# Substitutions in a minibinder against a Halobacteriales response regulator

The target is a response regulator, or possibly one domain of it, from unclassified Halobacteriales.

Target sequence: MASTDQTRVLLADDQAEIRLMLEAKFRQEGYEITAVEDGRECLDVLTDENTELPDLVILDVMMPRVDGFRALREIRETHELSIPVVMLTSRDQEEDTVRALDAGVTEYVTKPFSPRELIARLDRHL

Starting minibinder: MSKLYRIVFTFIFFALDEIVYDIIDEIVDIYFYIFGLEYEEDAEEKRFELREYLSSQFREELEEVSDELANEVVEFLKENFGIQ

Modelled complex:
Amino acid sequence: MASTDQTRVLLADDQAEIRLMLEAKFRQEGYEITAVEDGRECLDVLTDENTELPDLVILDVMMPRVDGFRALREIRETHELSIPVVMLTSRDQEEDTVRALDAGVTEYVTKPFSPRELIARLDRHL
Amino acid sequence: MSKLYRIVFTFIFFALDEIVYDIIDEIVDIYFYIFGLEYEEDAEEKRFELREYLSSQFREELEEVSDELANEVVEFLKENFGIQ
């Protein structure tokens, strides 16, 4: 029975408007979402022994202290987690797309993006 | 791009996206009903693909409208509320 298994999402994005809007939208759609401001906080959540792992991570590429690519590398290589990761970017550069794929990203999404479309696409990975 | 513009654009774009998504969802539902596709084995996959296709056709216009409205709102705020 999956009644206690509300899908958990961890969002890391340094834009407050993105965090506010996605928190509201994901909760409206039945997700449990935690939003943090940068890659360090993201990694702190993922490594906290007192917190259940999320089912999905959404990472902005450009964040202070620990950016999205560094966070992704630590998730995949240092912590060996296979959790689906979606990256959000303001740039649509081929080099960044290839880099993300090589690092093990699940999906690479360009801003601005449709929250409704994002959720629909994520549902297929979960 | 100013921080004010970025915030306003994001709220407008997300608000318009909600409306457009609901309209597309209704179009897809009507199409599937009219052509009897609801009960086909791959209906959900085809429904998803059609929705993504239609959404992609309006993405550029949604961005352009949001940009235009955001600029108007930002200019209004600057002129009437002393926002820099």

All structures, and every judgment of whether a change strengthens, weakens or preserves binding, are computed rather than measured.

Step 1. R6L, T10I and F13Y are predicted to diminish binding sharply. In the starting binder, Arg6 forms a salt bridge with target Glu17, Thr10 rests against the same residue, and Phe13 lies against target Pro112 and Phe113. Leucine cannot keep the salt bridge, but the variant has no reliable position on the target, so the cause remains uncertain. The starting design is kept.

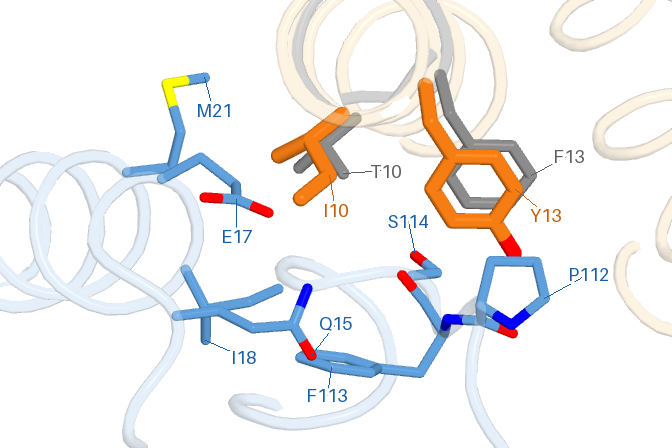
F13Y and T10I overlaid on the earlier pose near target Glu17, Pro112 and Phe113, with old side chains gray, new ones orange and target residues blue. Here and below, any dashes link polar atoms that lie close in one sampled model; a bond that most other predictions lack is treated as absent in the text.

Step 2. With F9L, F13M and E45Q, the design is predicted to bind far more weakly. The binder gives up two aromatic rings that meet target Pro112, along with the charge that pairs Glu45 with target Arg124. Aromatic faces sit well against proline, which may help explain why no convincing complex emerges.

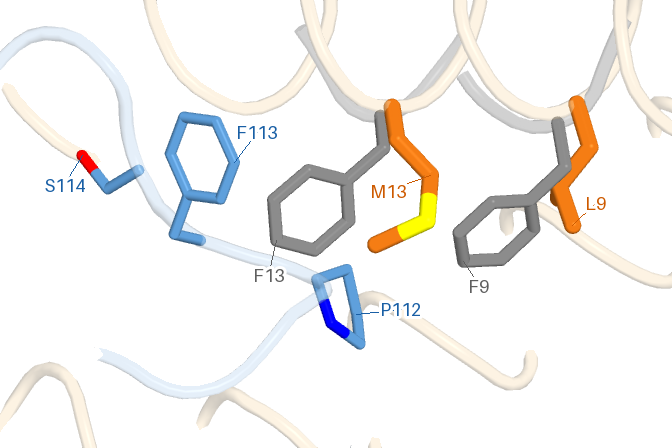
F13M and F9L beside target Pro112, Phe113 and Ser114.

Step 3. The combination F13I, E18Q, E45A and E52Y is predicted to be strongly deleterious. The three binder glutamates had formed salt bridges with target Lys25, Arg116, Arg121 and Arg124. Removing so much negative charge opposite a basic surface is plausibly costly, although the lost ring at binder position 13 could also contribute.

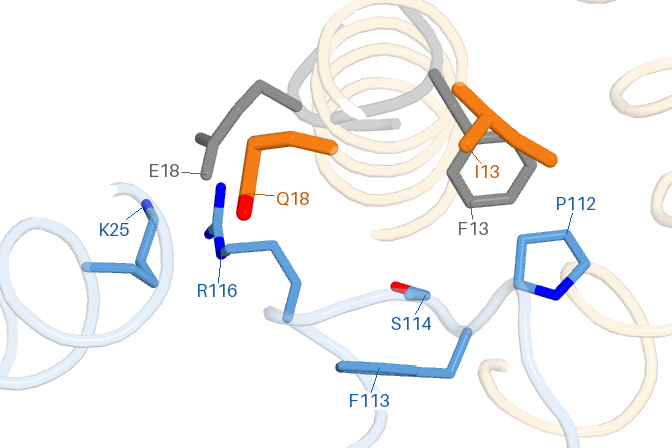
E18Q and F13I overlaid on the earlier pose near target Lys25, Pro112, Phe113 and Arg116.

Step 4. I7V, F11V, E18A and F48Y give a design predicted to bind much worse. Valine offers less surface than binder Phe11 did to target Leu20 and Met21, and alanine cannot replace the salt bridges of binder Glu18. Tyr48 adds a hydroxyl to a ring that lay against target Ala120, Arg121 and Arg124. The modelled complex is too uncertain to show the new contacts.

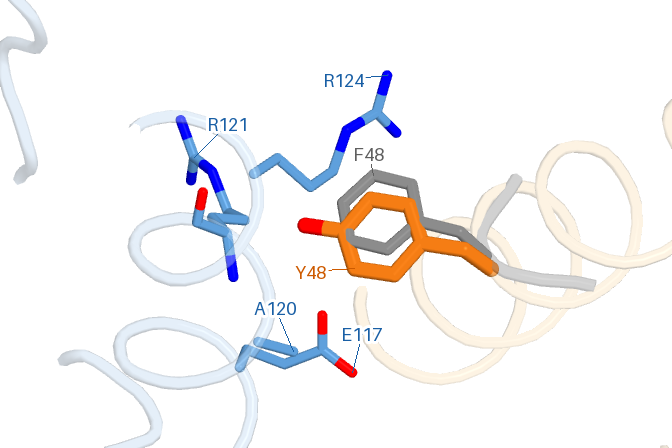
F48Y overlaid on the earlier pose near target Ala120, Arg121 and Arg124.

Step 5. F11I, A15I and E18D are predicted to boost binding. Binder Ile11 keeps contact with target Met21 but lets go of Leu20, while Ile15 grazes Met21. The shorter Asp18 retains the salt bridges to target Lys25 and Arg116 and adds a backbone hydrogen bond with Arg116. Nearby, binder Phe14 now reaches target Leu22, and binder Asp17 hydrogen-bonds to the Arg116 backbone, suggesting that the first helix seats more closely. All three substitutions carry forward.

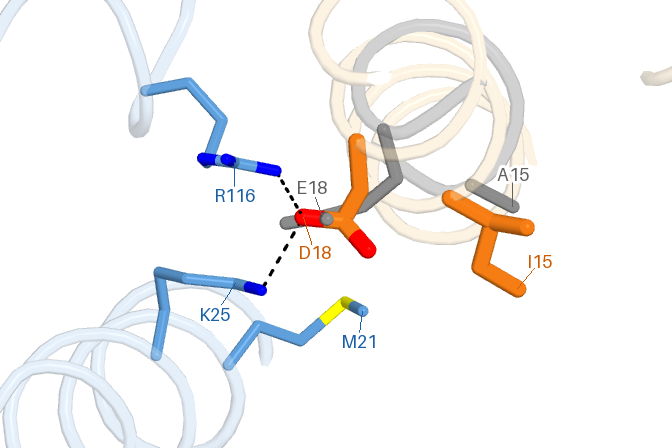
E18D and A15I with target Met21, Lys25 and Arg116.

Step 6. I11Q, D18Y and Y21W are predicted to diminish binding greatly relative to the best design so far. The binder's nonpolar partner for target Met21 becomes polar, its acid at position 18 disappears, and the ring against target Arg116 and Glu117 grows. Lost charge pairing and crowding are both possible causes, but there is no dependable structure to distinguish them.

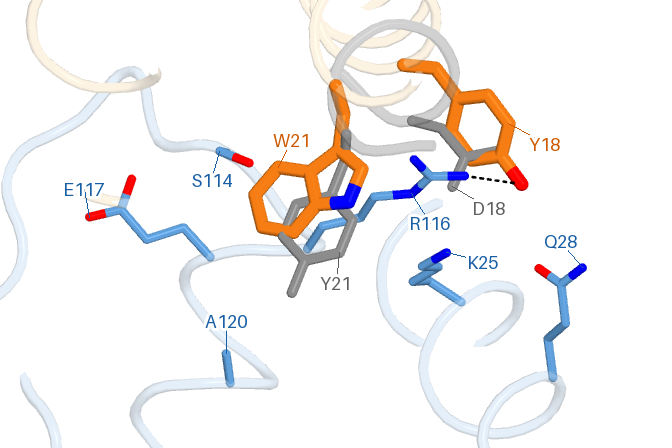
Y21W and D18Y near target Lys25, Arg116 and Glu117.

Step 7. A variant carrying F9Y, I11V, F48I and E63F is predicted to bind far worse. Binder Tyr9 loses steady contact with target Pro112, Val11 only brushes target Met21, and Ile48 no longer holds target Ala120, Arg121 or Arg124. Phe63 preserves its position's contact with Pro112, but the unchanged binder residues Arg6, Ile7 and Phe13 also lose contacts. The interface appears to loosen along both helices.

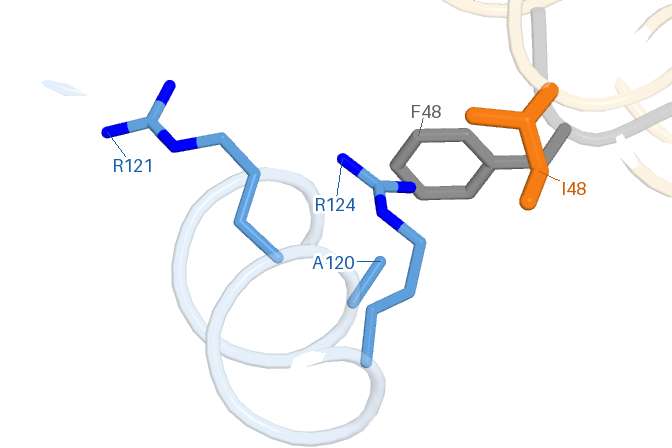
F48I opposite target Ala120, Arg121 and Arg124.

Step 8. F9L, F14L and D17E are predicted to be highly deleterious. Binder Phe14 had occupied a hydrophobic patch formed by target Met21, Leu22, Phe113 and Pro115, which leucine may fill less well. The variant also loses the Phe9 ring at target Pro112 and lengthens the acid that hydrogen-bonded to target Ser114 and Arg116. It cannot be placed reliably.

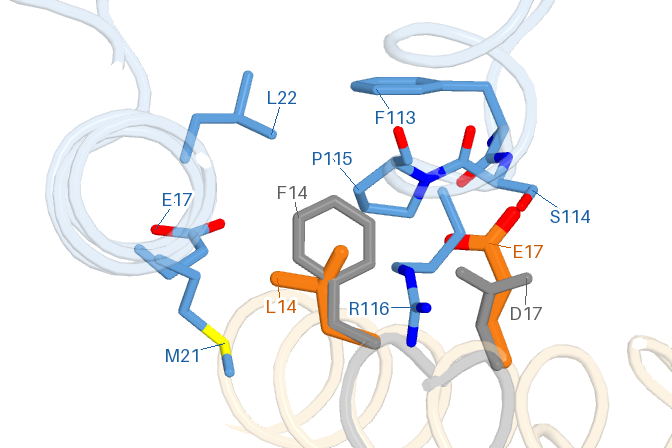
D17E and F14L overlaid on the earlier pose near target Met21, Leu22, Phe113, Ser114 and Pro115.

Step 9. With F13Y, D17S, D25E and S55M, the design is predicted to bind more tightly. Binder Tyr13 keeps the contacts with target Pro112 and Phe113, so a substitution from the rejected step 1 is tolerated here. Ser17 still touches target Ser114, while the hydrogen bonds to Ser114 and the Arg116 backbone pass from binder Asp17 to Asp18. The smaller serine may make room for this exchange. Asp18 also meets target Pro115 and gives up its salt bridge to Arg116, which now pairs with binder Glu25. Met55 makes only light contact with target Ser114 and Glu117. This becomes the best design so far.

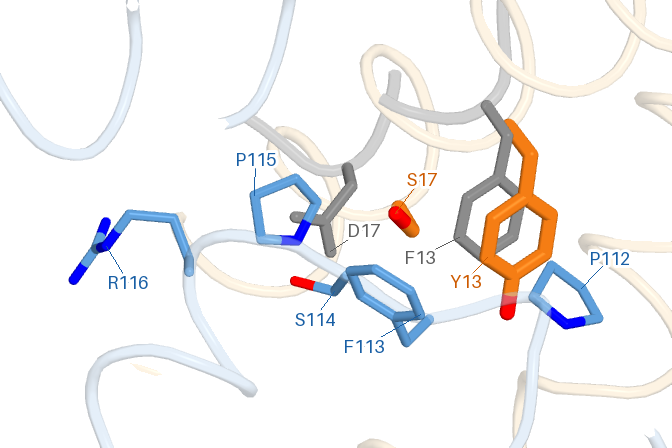
D17S and F13Y along target residues Pro112 to Arg116.

Step 10. F9R, F14E and D18S are predicted to diminish binding severely. Charged side chains replace the binder rings facing target Pro112 and the hydrophobic patch, where burying a charge would probably be costly. Serine also cannot maintain the salt bridge from binder Asp18 to target Lys25.

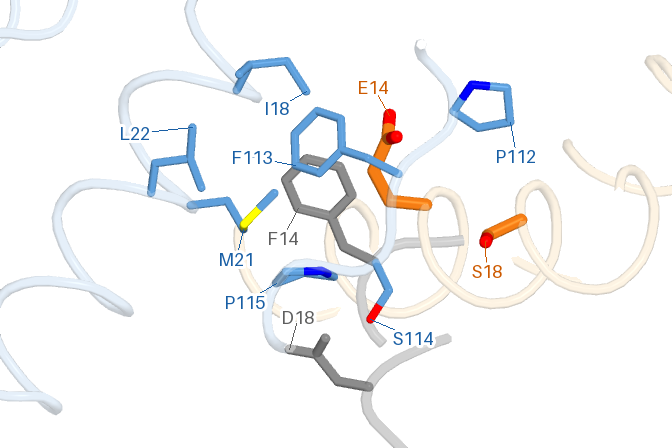
F14E and D18S near target Met21, Leu22, Phe113 and Pro115.

Step 11. Together, E25A, M55F and R59K are predicted to be roughly neutral. Binder Ala25 loses the salt bridge to target Arg116, while Phe55 lies more fully against target Ser114 and Glu117. Lys59 trades a hydrogen bond to the target Pro112 backbone for a salt bridge with Glu117, but sits near the like charge of target Arg121. Binder Glu52 also loses some packing. Gains and losses may cancel, and the substitutions are not kept.

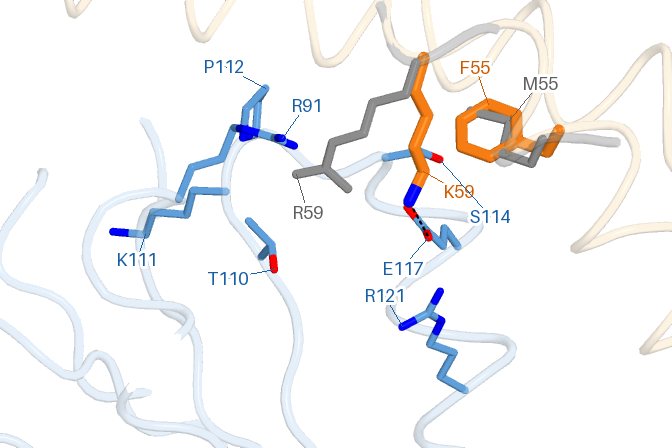
R59K and M55F with target Pro112, Ser114, Glu117 and Arg121.

Step 12. R6N, S17Y and E25Q yield a design predicted to bind much more weakly. The binder loses the charges that paired with target Glu17 and Arg116, and a bulky ring replaces the serine beside target Ser114. Crowding at that loop is plausible, though no trustworthy complex confirms it.

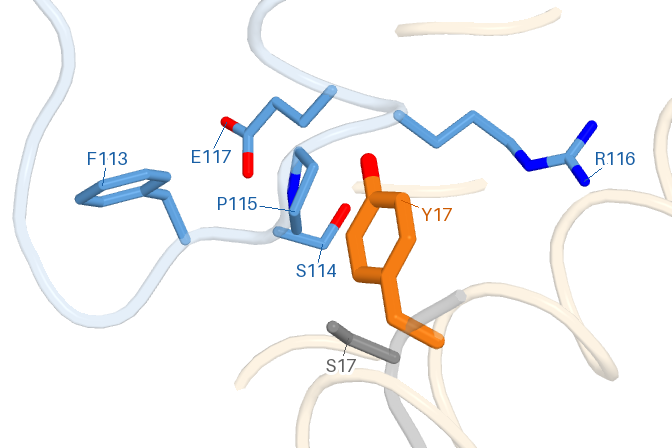
S17Y beside target Ser114, Pro115 and Arg116.

Step 13. The set I11F, D18S and R59E is predicted to be strongly deleterious. Phe11 restores a starting residue, Ser18 removes the carboxylate that linked target Lys25, Ser114 and Arg116, and Glu59 cannot donate arginine's hydrogen bond to the target Pro112 backbone. The polar losses are likely suspects, but neither is tested alone.

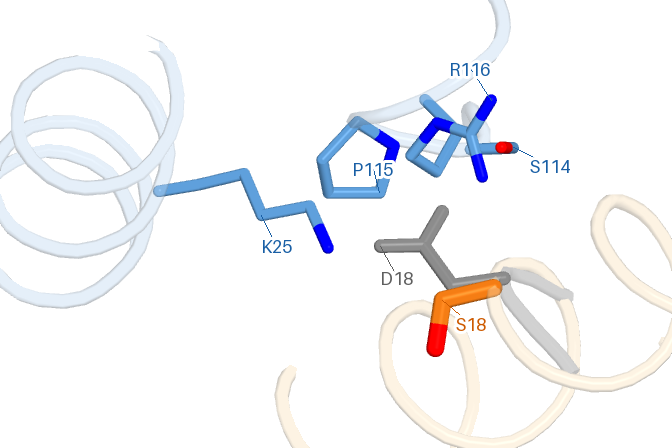
D18S overlaid on the earlier pose near target Lys25, Ser114 and Arg116.

Step 14. M1P, F58L and E63I are predicted to leave binding about the same. Binder positions 1 and 58 make no lasting target contact before or after. Ile63 stays against target Pro112 but loses the salt bridge to target Arg91, suggesting that this pairing is dispensable. The step 9 design remains the best so far.

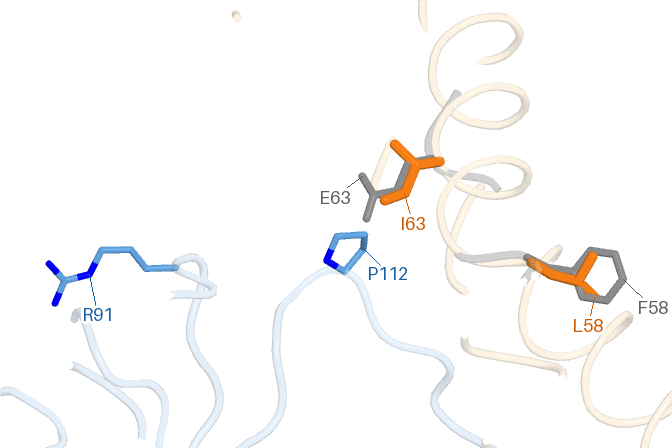
E63I and F58L with target Arg91 and Pro112.

Step 15. With D18S, F48Y and E63K, the design is predicted to bind far worse. Binder Lys63 could repel target Arg91, and Tyr48 adds a hydroxyl near target Ala120. Every variant containing D18S has lacked a reliable complex, which points toward the importance of that acid, although other substitutions always accompany it.

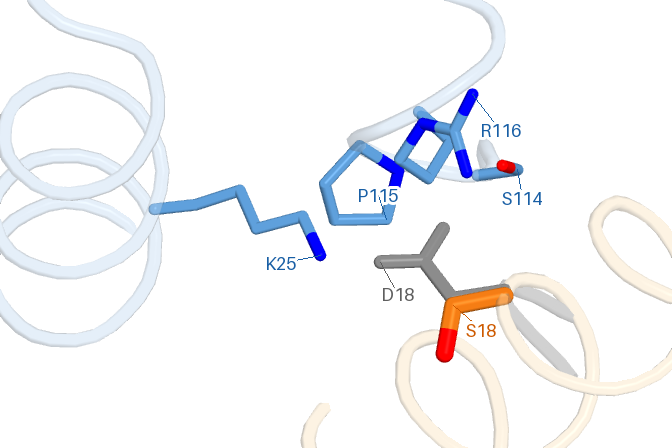
D18S superimposed on the earlier pose beside target Lys25, Ser114, Pro115 and Arg116.

Step 16. E25Y, E52L and E63I are predicted to be beneficial. Binder Glu52 had paired with target Arg121 while sitting close to the like charge of target Glu117. Leucine touches both without a charge, so relief of repulsion may outweigh the lost salt bridge. Tyr25 makes no steady contact, but binder Asp22 now rests against target Arg116, and Ile63 stays on target Pro112. Since E63I and loss of the Glu25 charge each appeared in neutral steps, E52L is a plausible contributor, though it is not isolated. All three are kept.

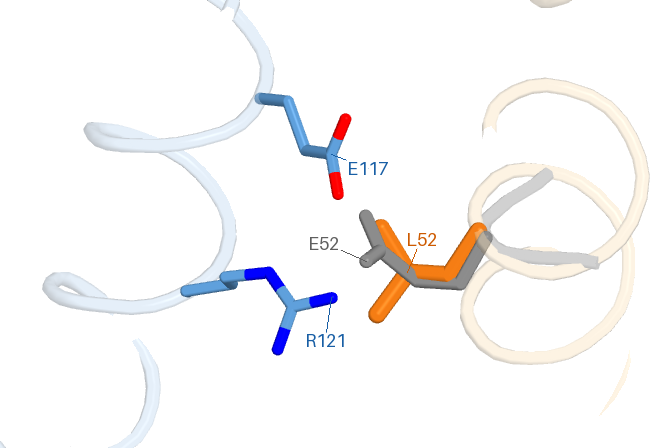
E52L with target Glu117 and Arg121.

Step 17. R6F, F14Y, D22I and I63N are predicted to diminish binding greatly. The binder loses its salt bridges from Arg6 to target Glu17 and from Asp22 to target Arg116. It also presents polar groups to the hydrophobic patch and to target Pro112. Any of these could explain why the variant finds no well-defined position.

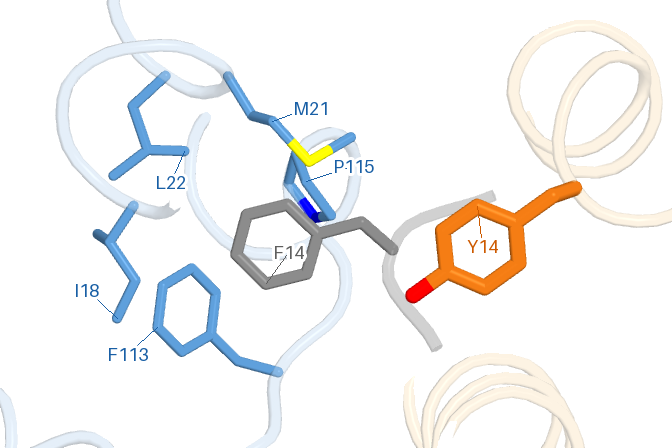
F14Y overlaid on the earlier pose near target Met21, Leu22, Phe113 and Pro115.

The best design overall comes from step 16 and is predicted to bind far better than the start. It carries F11I, F13Y, A15I, D17S, E18D, D25Y, E52L, S55M and E63I.

Final sequence: MSKLYRIVFTIIYFILSDIVYDIIYEIVDIYFYIFGLEYEEDAEEKRFELRLYLMSQFREELIEVSDELANEVVEFLKENFGIQ

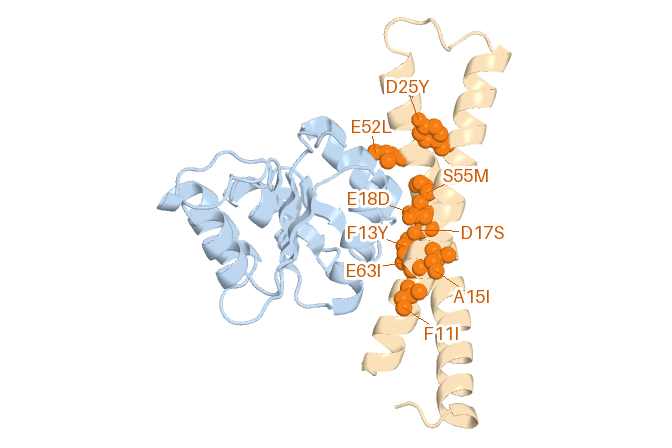
The final complex, with the target pale blue, the binder pale orange and side chains that differ from the start as orange spheres.

Against this target, the predictions favor a first binder helix with phenylalanine at position 14 for the hydrophobic patch, phenylalanine at 9 and an aromatic ring at 13 for target Pro112, and isoleucine at 11 for target Met21. They favor a small residue at 17 beside Asp18, which engages target Lys25 and the loop from Ser114 to Arg116. Binder Arg6 and Asp22 supply flanking salt bridges, and Tyr21 covers target Arg116 and Glu117.

On the second helix, they favor Glu45 and Phe48 near target Arg124, with nonpolar side chains at 52 and 55 beside target Glu117. Binder positions 25 and 63 appear more permissive. Because substitutions always come in groups, these individual preferences are inferences. The predictions argue against removing the acid at 18, putting bulk at 17, losing Arg6, or replacing the rings at 9, 14 and 48 with smaller or more polar side chains.